# Designing a minibinder for a Cerasicoccus HPt domain-containing protein

The target is an HPt domain-containing protein from Cerasicoccus.

Target sequence: MPDSDEFASPRCVQILDENYLQHWEASVGSAMMPHFIDELMNTFEHSYAEQVVKIDLACQQENTEVLISLVHYVKGSLGNLGLARAAAYARQAETELRIGKFQRFSVFSAKLDYHKTQGLKALKARYD

Starting binder: MTILEETEEAIKLVEEEIEKTGSINAKVALVILKYLREAAKENPTEGIAQFVRGLLYSVFSKDN

This is the structural model for those sequences.
């Protein structure tokens, strides 16, 4: 892992997709952004808690087919929250899974959770 | 179809997807769409329409 550039690729991506968030502000309105963000984060966290348990189990079982499906939907939700780095990490994993190159079963769920947590902290700080 | 009608149709499609699959992505998208619907009631813009279409692509495209 230390010399793998695949784990370093998400670090080249900004934590937040600033253009996407500006599009949010233009569409939703700045006054509503704190309520919007709170509702989004609550919805995401509730569902993510269930998904990460399944992801961890799929990783322990090395169940590629189940993991592809779980990662695909989590990737989409991270992207829709504007968490560009977390989404890029999930996208890289999905690509590796689909082409049969994924080997990161033992570390994946923890690294996904790390990127998700950093992204949500940044999003909350931006709109507090 | 107006921007508001397009947004309301997208909400129906995403609600159906949540019923079928329980998708976390669809649940997040629904929250966004409901805020976009309220925004479209006040000031429908092409930016809202583009946002709605992007969310549908995100929820329903297997290449995403």
């Amino acid at each position: 892992m230390p010399d793998s550039d695949e784990f370093a690729s998400p670090r080249c991506v900004q934590i937040l997709d600033e253009n996407y968030l500006q599009h949010w502000e233009a569409s939703v309105g700045s006054a509503m952004m704190p309520h919007f963000i709170d509702e989004l984060m609550n919805t995401f966290e509730h569902s993510y808690a269930e998904q990460v348990v399944k992801i961890d189990l799929a990783c322990q079982q090395e169940n590629t087919e189940v993991l592809i499906s779980l990662v695909h939907y989590v990737k989409g939700s991270l992207g829709n929250l504007g968490l560009a780095r977390a989404a890029a990490y999930a996208r890289q994993a999905e690509t590796e899974l689909r082409i049969g190159k994924f080997q990161r079963f033992s570390v994946f769920s923890a690294k996904l959770d790390y990127h998700k947590t950093q992204g949500l902290k940044a999003l909350k700080a931006r709109y507090d | 179809m107006t921007i508001l009608e397009e947004t309301e149709e997208a909400i129906k499609l995403v609600e159906e997807e949540i019923e079928k699959t329980g998708s976390i992505n669809a649940k997040v998208a629904l929250v966004i769409l409901k805020y976009l619907r309220e925004a479209a009631k006040e000031n429908p813009t092409e930016g809202i329409a583009q946002f709605v279409r992007g969310l549908l692509y995100s929820v329903f495209s297997k290449d995403n």

Every structure and every effect described here comes from a computer prediction of the interface, not from a measurement.

## The binder's helices 2 and 3

Is N25→Y/S58→H good or bad for predicted binding? Very bad, compared with the parent, meaning the best design so far. In the parent, the binder's N25 on helix 2 and S58 on helix 3 both hydrogen-bond to target N80. Tyrosine keeps a bond to N80, but histidine finds no steady partner, and binder V28 loses touch with target S77 and L81. The larger side chains may crowd this spot, though neither is tested alone.

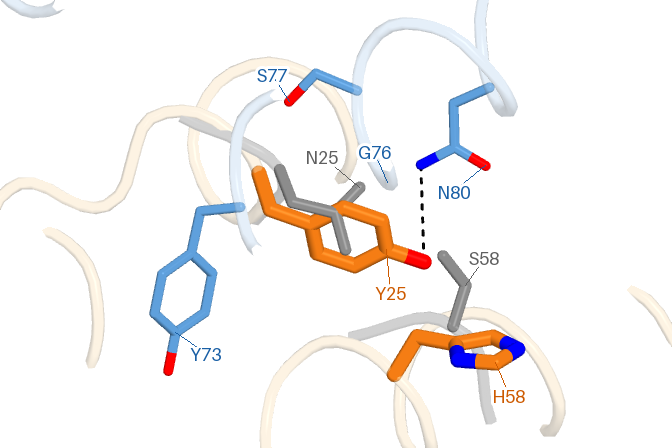
N25→Y/S58→H near target Y73, G76, S77 and N80, with old side chains in gray, new ones in orange and target residues in blue. Here and below, any dashes link polar atoms that lie close in one sampled model; only those that persist from model to model count as bonds in the text.

Would you regret ordering L36→K/I48→V? Probably, since predicted binding gets worse. On helix 2, lysine reaches target W24 and hydrogen-bonds to target S27, which the leucine only grazes. On helix 3, the shorter valine loses the isoleucine's contact with that serine. This loss, or the cost of partly burying a charge, may outweigh the new bond.

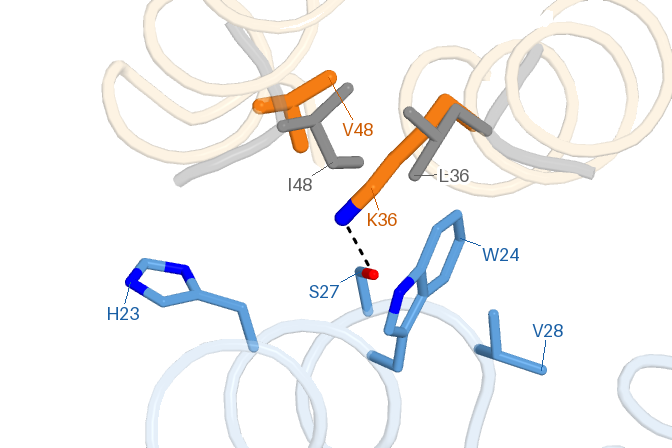
L36→K/I48→V beside target H23, W24, S27 and V28.

Is the S23→I/I48→K variant an improvement over the parent? No, it is predicted to be on par. Binder position 23, in the loop before helix 2, still rests against target Y73, and the lysine takes over the contact with target S27. Binder N25 loses its hydrogen bonds to target S77 and N80 at no evident net cost.

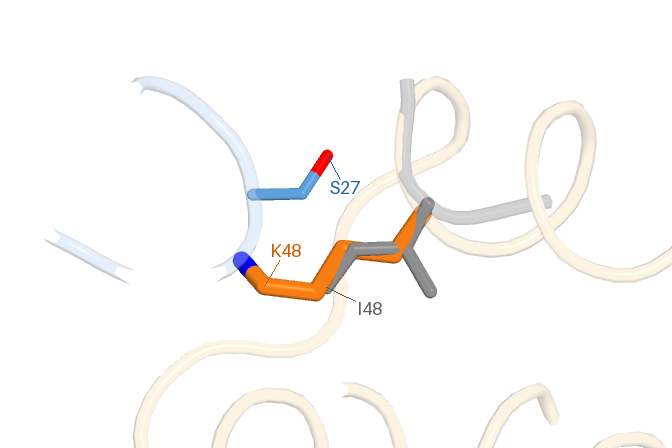
I48→K next to target S27.

True or false: with K27→T/V28→F, the binder is expected to bind less well than the parent? True, and by a wide margin. The parent's V28, on helix 2, nestles against target F44, S77 and L81, while its K27 only skims target T43 and S47. The variant cannot be placed reliably on the target, so there are no new contacts to read. A plausible inference is that phenylalanine overfills a space suited to valine.

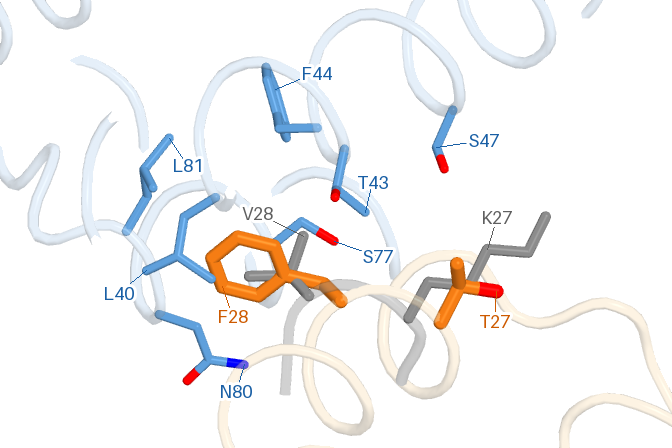
K27→T/V28→F among target residues including T43, F44, S47, S77 and L81.

## The start of helix 2 and the face of helix 3

Good or bad for modelled binding: I24→T/F51→L? Bad. Binder I24, early in helix 2, lies among target F44, S47, Y48, Q51, Y73, V74 and S77. Threonine adds a hydrogen bond to S47 but gives up Y48, Q51, Y73 and V74. On helix 3, leucine keeps the phenylalanine's contacts with target Y20, H23 and W24, losing only S27. The small polar residue in an aromatic-lined pocket looks the likelier cause.

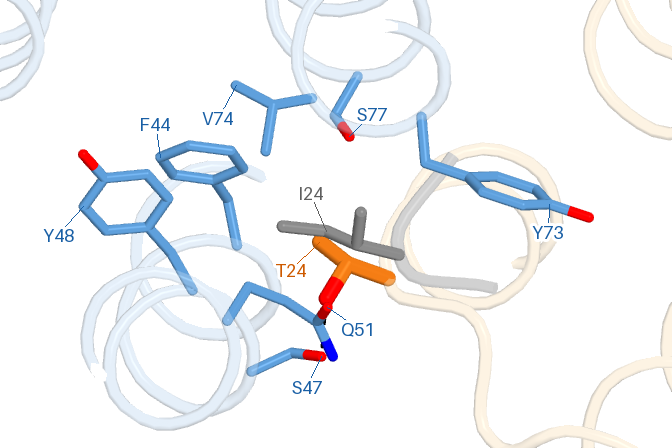
I24→T surrounded by target F44, S47, Y48, Q51, Y73, V74 and S77.

Is G47→P/S58→G an order you would regret? Probably, as binding is computed to weaken. Both substitutions remove a hydrogen bond from helix 3: one from the backbone of binder G47 to target H23, the other from binder S58 to target N80. Proline, which lacks a backbone amide hydrogen to donate, merely brushes target S27, and the new glycine holds no lasting contact. Either loss could account for the decline.

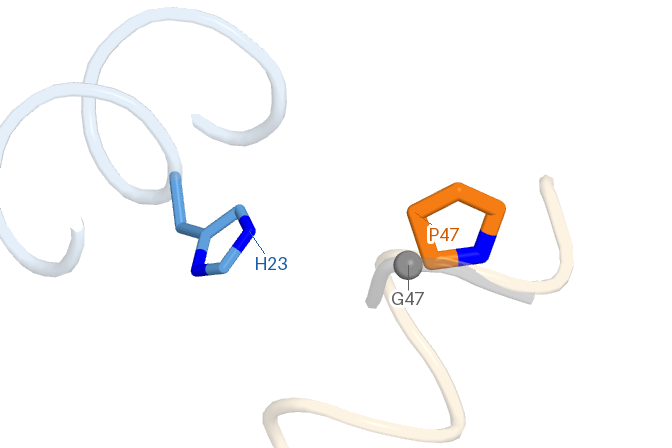
G47→P beside target H23.

Does F51→Y/L55→A improve on the parent? No, the prediction is a large step backward. Tyrosine hydrogen-bonds to target H23 but leaves the phenylalanine's other partners, Y20, W24 and S27. One turn along helix 3, alanine loses the leucine's contact with target N80, and binder N25 also drops its bonds to target S77 and N80. A new polar contact seems a poor exchange for so much packing.

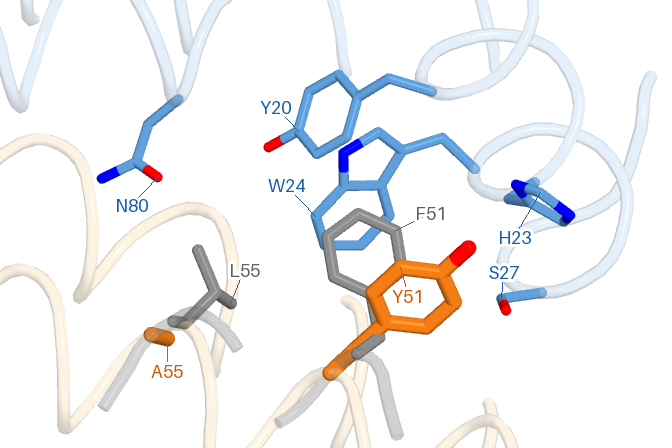
F51→Y/L55→A with target Y20, H23, W24, S27 and N80.

True or false: F51→Y/L55→Q leaves predicted binding weaker than the parent's? True, although the drop is smaller than in the previous trial. Glutamine hydrogen-bonds to target N80, and the tyrosine now touches target W24 as well as H23, while still missing Y20 and S27. The two variants differ only at binder position 55, so alongside this tyrosine, glutamine serves better than alanine, probably because it is long enough to reach the target.

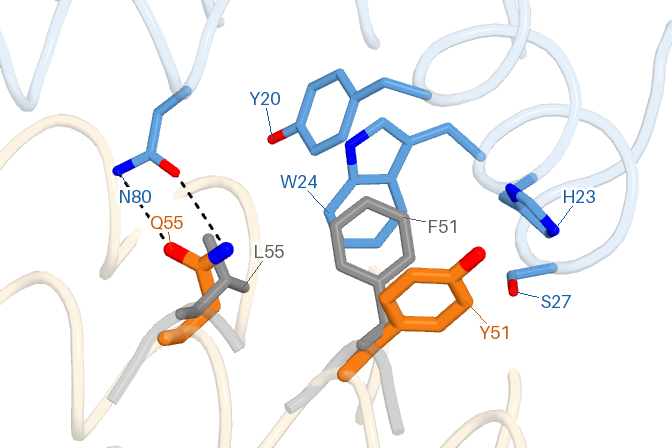
F51→Y/L55→Q with target Y20, H23, W24, S27 and N80.

## Helix 2 and the C-terminal tail

Is A29→L/V31→I good or bad for binding in the prediction? Very bad. Both sites on helix 2 keep their partners: position 29 stays at the fringe of target N80, and position 31 still meets target E39, L40 and T43. Elsewhere, binder V28 loses target S77, and binder S58 loses its bond to target N80. Extra bulk may nudge the helices out of place, but these modest changes do not fully explain so large a fall.

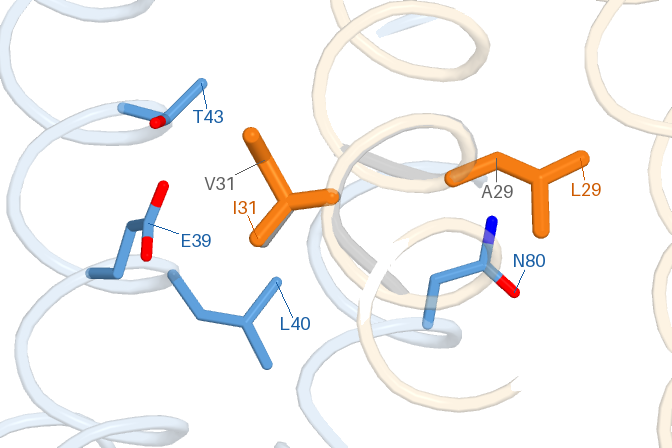
A29→L/V31→I near target E39, L40, T43 and N80.

Would ordering A39→D/N64→L be a cause for regret? Very likely, because expected binding is far worse. Aspartate, late in helix 2, presses on target S27, which the alanine hardly reaches, and binder I48 loses its contact there. In the tail, position 64 keeps its backbone hydrogen bond to target K75 and adds one to target H72. Partly burying a carboxylate may be the problem, since the contacts alone give little warning.

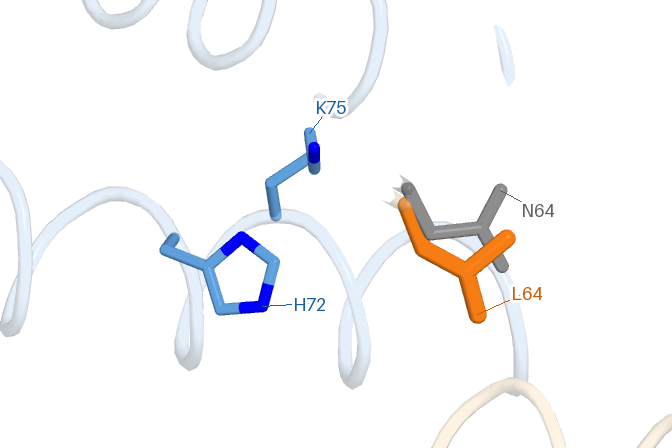
N64→L beside target H72 and K75.

Is the L36→A/N64→K variant better than the parent? No, it is modelled as a step backward. Alanine on helix 2 settles against target W24, but the terminal lysine loses the asparagine's backbone bond to target K75, and binder I48 again parts from target S27. Since the lost bond uses the backbone, a shift in how the binder or its tail sits may be responsible.

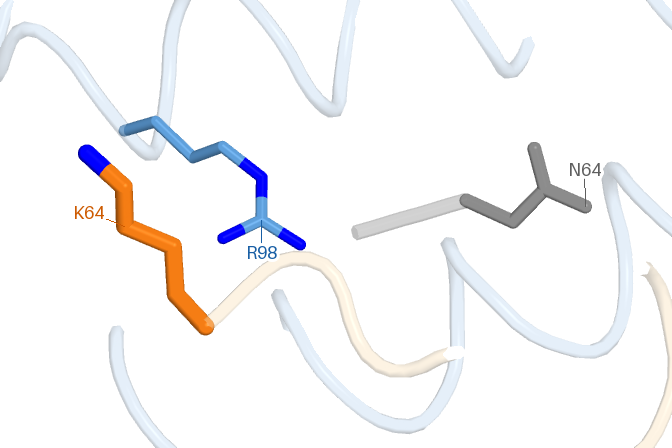
N64→K near target R98, with the old binder laid onto the new pose.

True or false: with I48→Q/K62→W, predicted binding falls short of the parent's? False, it is predicted to be about the same. Glutamine on helix 3 preserves the contact with target S27 and adds a hydrogen bond to that residue's backbone. In the tail, lysine scarcely meets target H72, and tryptophan finds no stable partner. Both positions seem tolerant of these residues, and the starting design remains the parent.

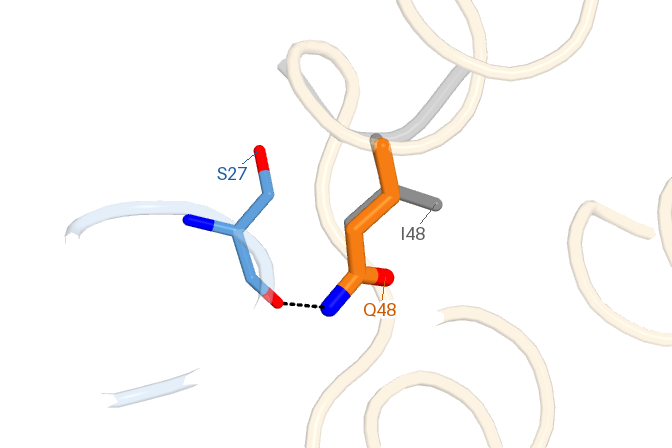
I48→Q next to target S27.

## Along the face of helix 2

Good or bad for computed binding: N25→L/F51→L? Good. Binder L25 lies against target Y73 and G76 and has a backbone hydrogen bond to target S77, giving up the asparagine's bond to target N80. Binder L51 keeps target Y20, H23 and W24 but not S27.

Leucine may suit the flat surface of a tyrosine ring and a glycine, and it costs less to pull out of water than asparagine. F51→L also appears in the weaker I24→T variant, so its own contribution is unsettled. Both substitutions are carried forward into the new parent.

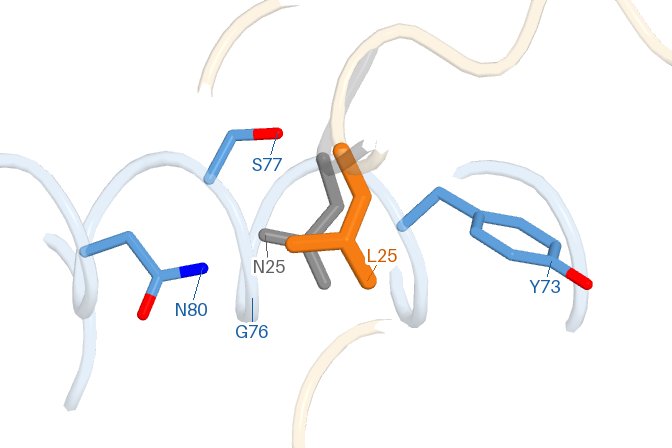
N25→L with target Y73, G76, S77 and N80.

Would you regret adding L25→I/Y35→R to this parent? Probably, for predicted binding declines. Isoleucine reproduces the leucine's contacts, so the visible change is farther along helix 2. There the parent's Y35 lies against target V28, M32, H35, F36 and E39, hydrogen-bonding to H35 and E39. Arginine retains only target V28 and F36 and forms no salt bridge with the glutamate, which suggests that a ring with a hydroxyl fits better than a flexible positive charge.

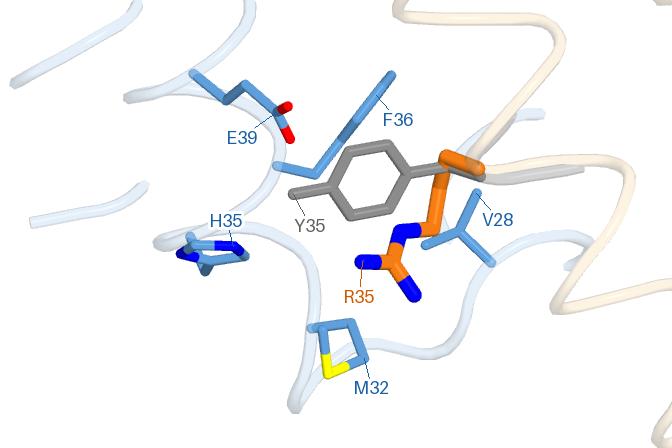
Y35→R among target V28, M32, H35, F36 and E39.

Is K27→S/S61→L an advance on the parent? No, it is predicted to be a setback. Serine at binder position 27 stays as marginal to target T43 and S47 as the lysine, and leucine in the tail loses a faint touch on target H72. Binder Y35 also slips off target V28. These small changes offer no clear explanation, although serine's weaker preference for helices could play a part.

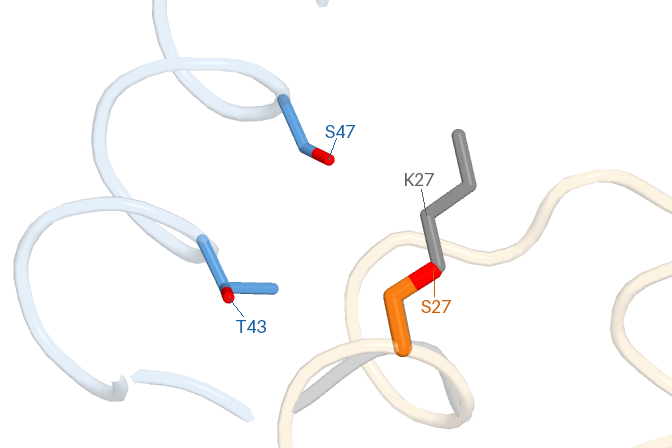
K27→S near target T43 and S47.

True or false: with S23→N/I32→N, the binder is expected to hold the target less well than the parent does? False, it is predicted to bind better. In the loop, asparagine rests on target Y73, which this parent's serine only brushes. On helix 2, binder N32 keeps target W24 but sheds the isoleucine's contacts with target F36, L40 and N80.

The neighbours rearrange too. Binder I24 trades target S77 for V74, binder V28 trades target L81 for S77, binder L25 loses its backbone bond, and binder A39 gains target V28. The helix may be settling into a better position, but the contacts do not clearly explain the gain, and neither substitution can be credited alone. Both are kept.

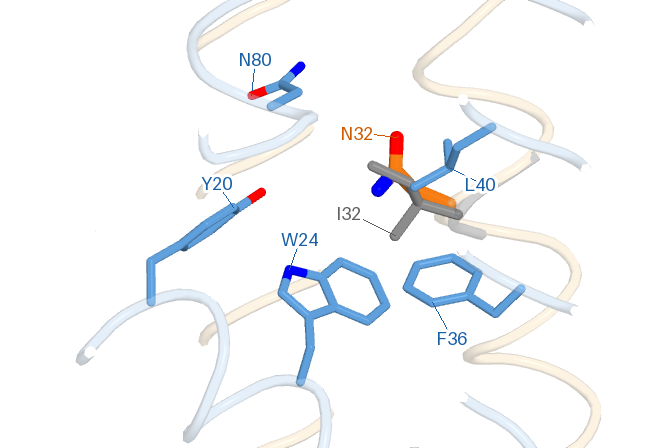
I32→N with target Y20, W24, F36, L40 and N80.

## The whole interface

The best design overall carries S23→N/N25→L/I32→N/F51→L. It is predicted to bind far better than the starting design, with a confidently modelled interface.

Final binder: MTILEETEEAIKLVEEEIEKTGNILAKVALVNLKYLREAAKENPTEGIAQLVRGLLYSVFSKDN

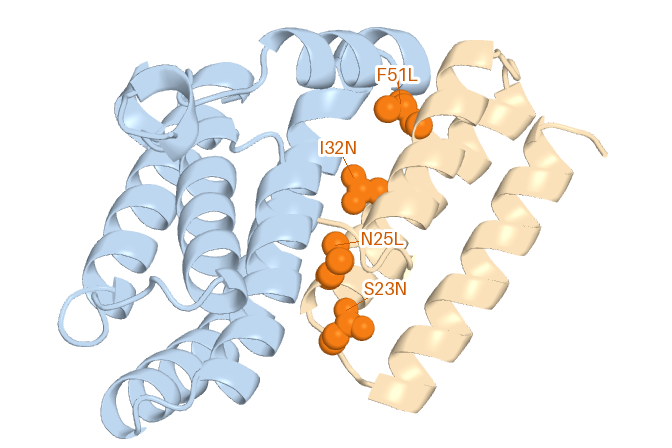
The final complex, with the target in pale blue, the binder in pale orange and the side chains that differ from the start as orange spheres.

The predictions favor a binder whose helix 2 presents closely fitted hydrophobic side chains: I24 in the pocket lined by target F44, Y48 and Y73, L25 over target Y73 and G76, V28 against target F44, and V31 against target L40 and T43. Farther along, they favor tyrosine at binder position 35, which both covers target M32 and F36 and bonds to target E39. Asparagines at binder positions 23 and 32 are favored as a pair.

On helix 3, the preferred design has glycine at 47 for a backbone bond to target H23, leucine at 51 against target H23 and W24, and leucine at 55 with a small hydrogen-bonding serine at 58 around target N80. Binder position 48 accepts isoleucine, lysine or glutamine, all of which reach target S27.

Because the substitutions come in pairs, what to avoid is largely inferred. The predictions argue against extra bulk at binder positions 28, 29 and 31, a small polar residue at 24, charges at 35, 36 and 39, tyrosine at 51, and replacements at 55 or 58 that lose touch with target N80.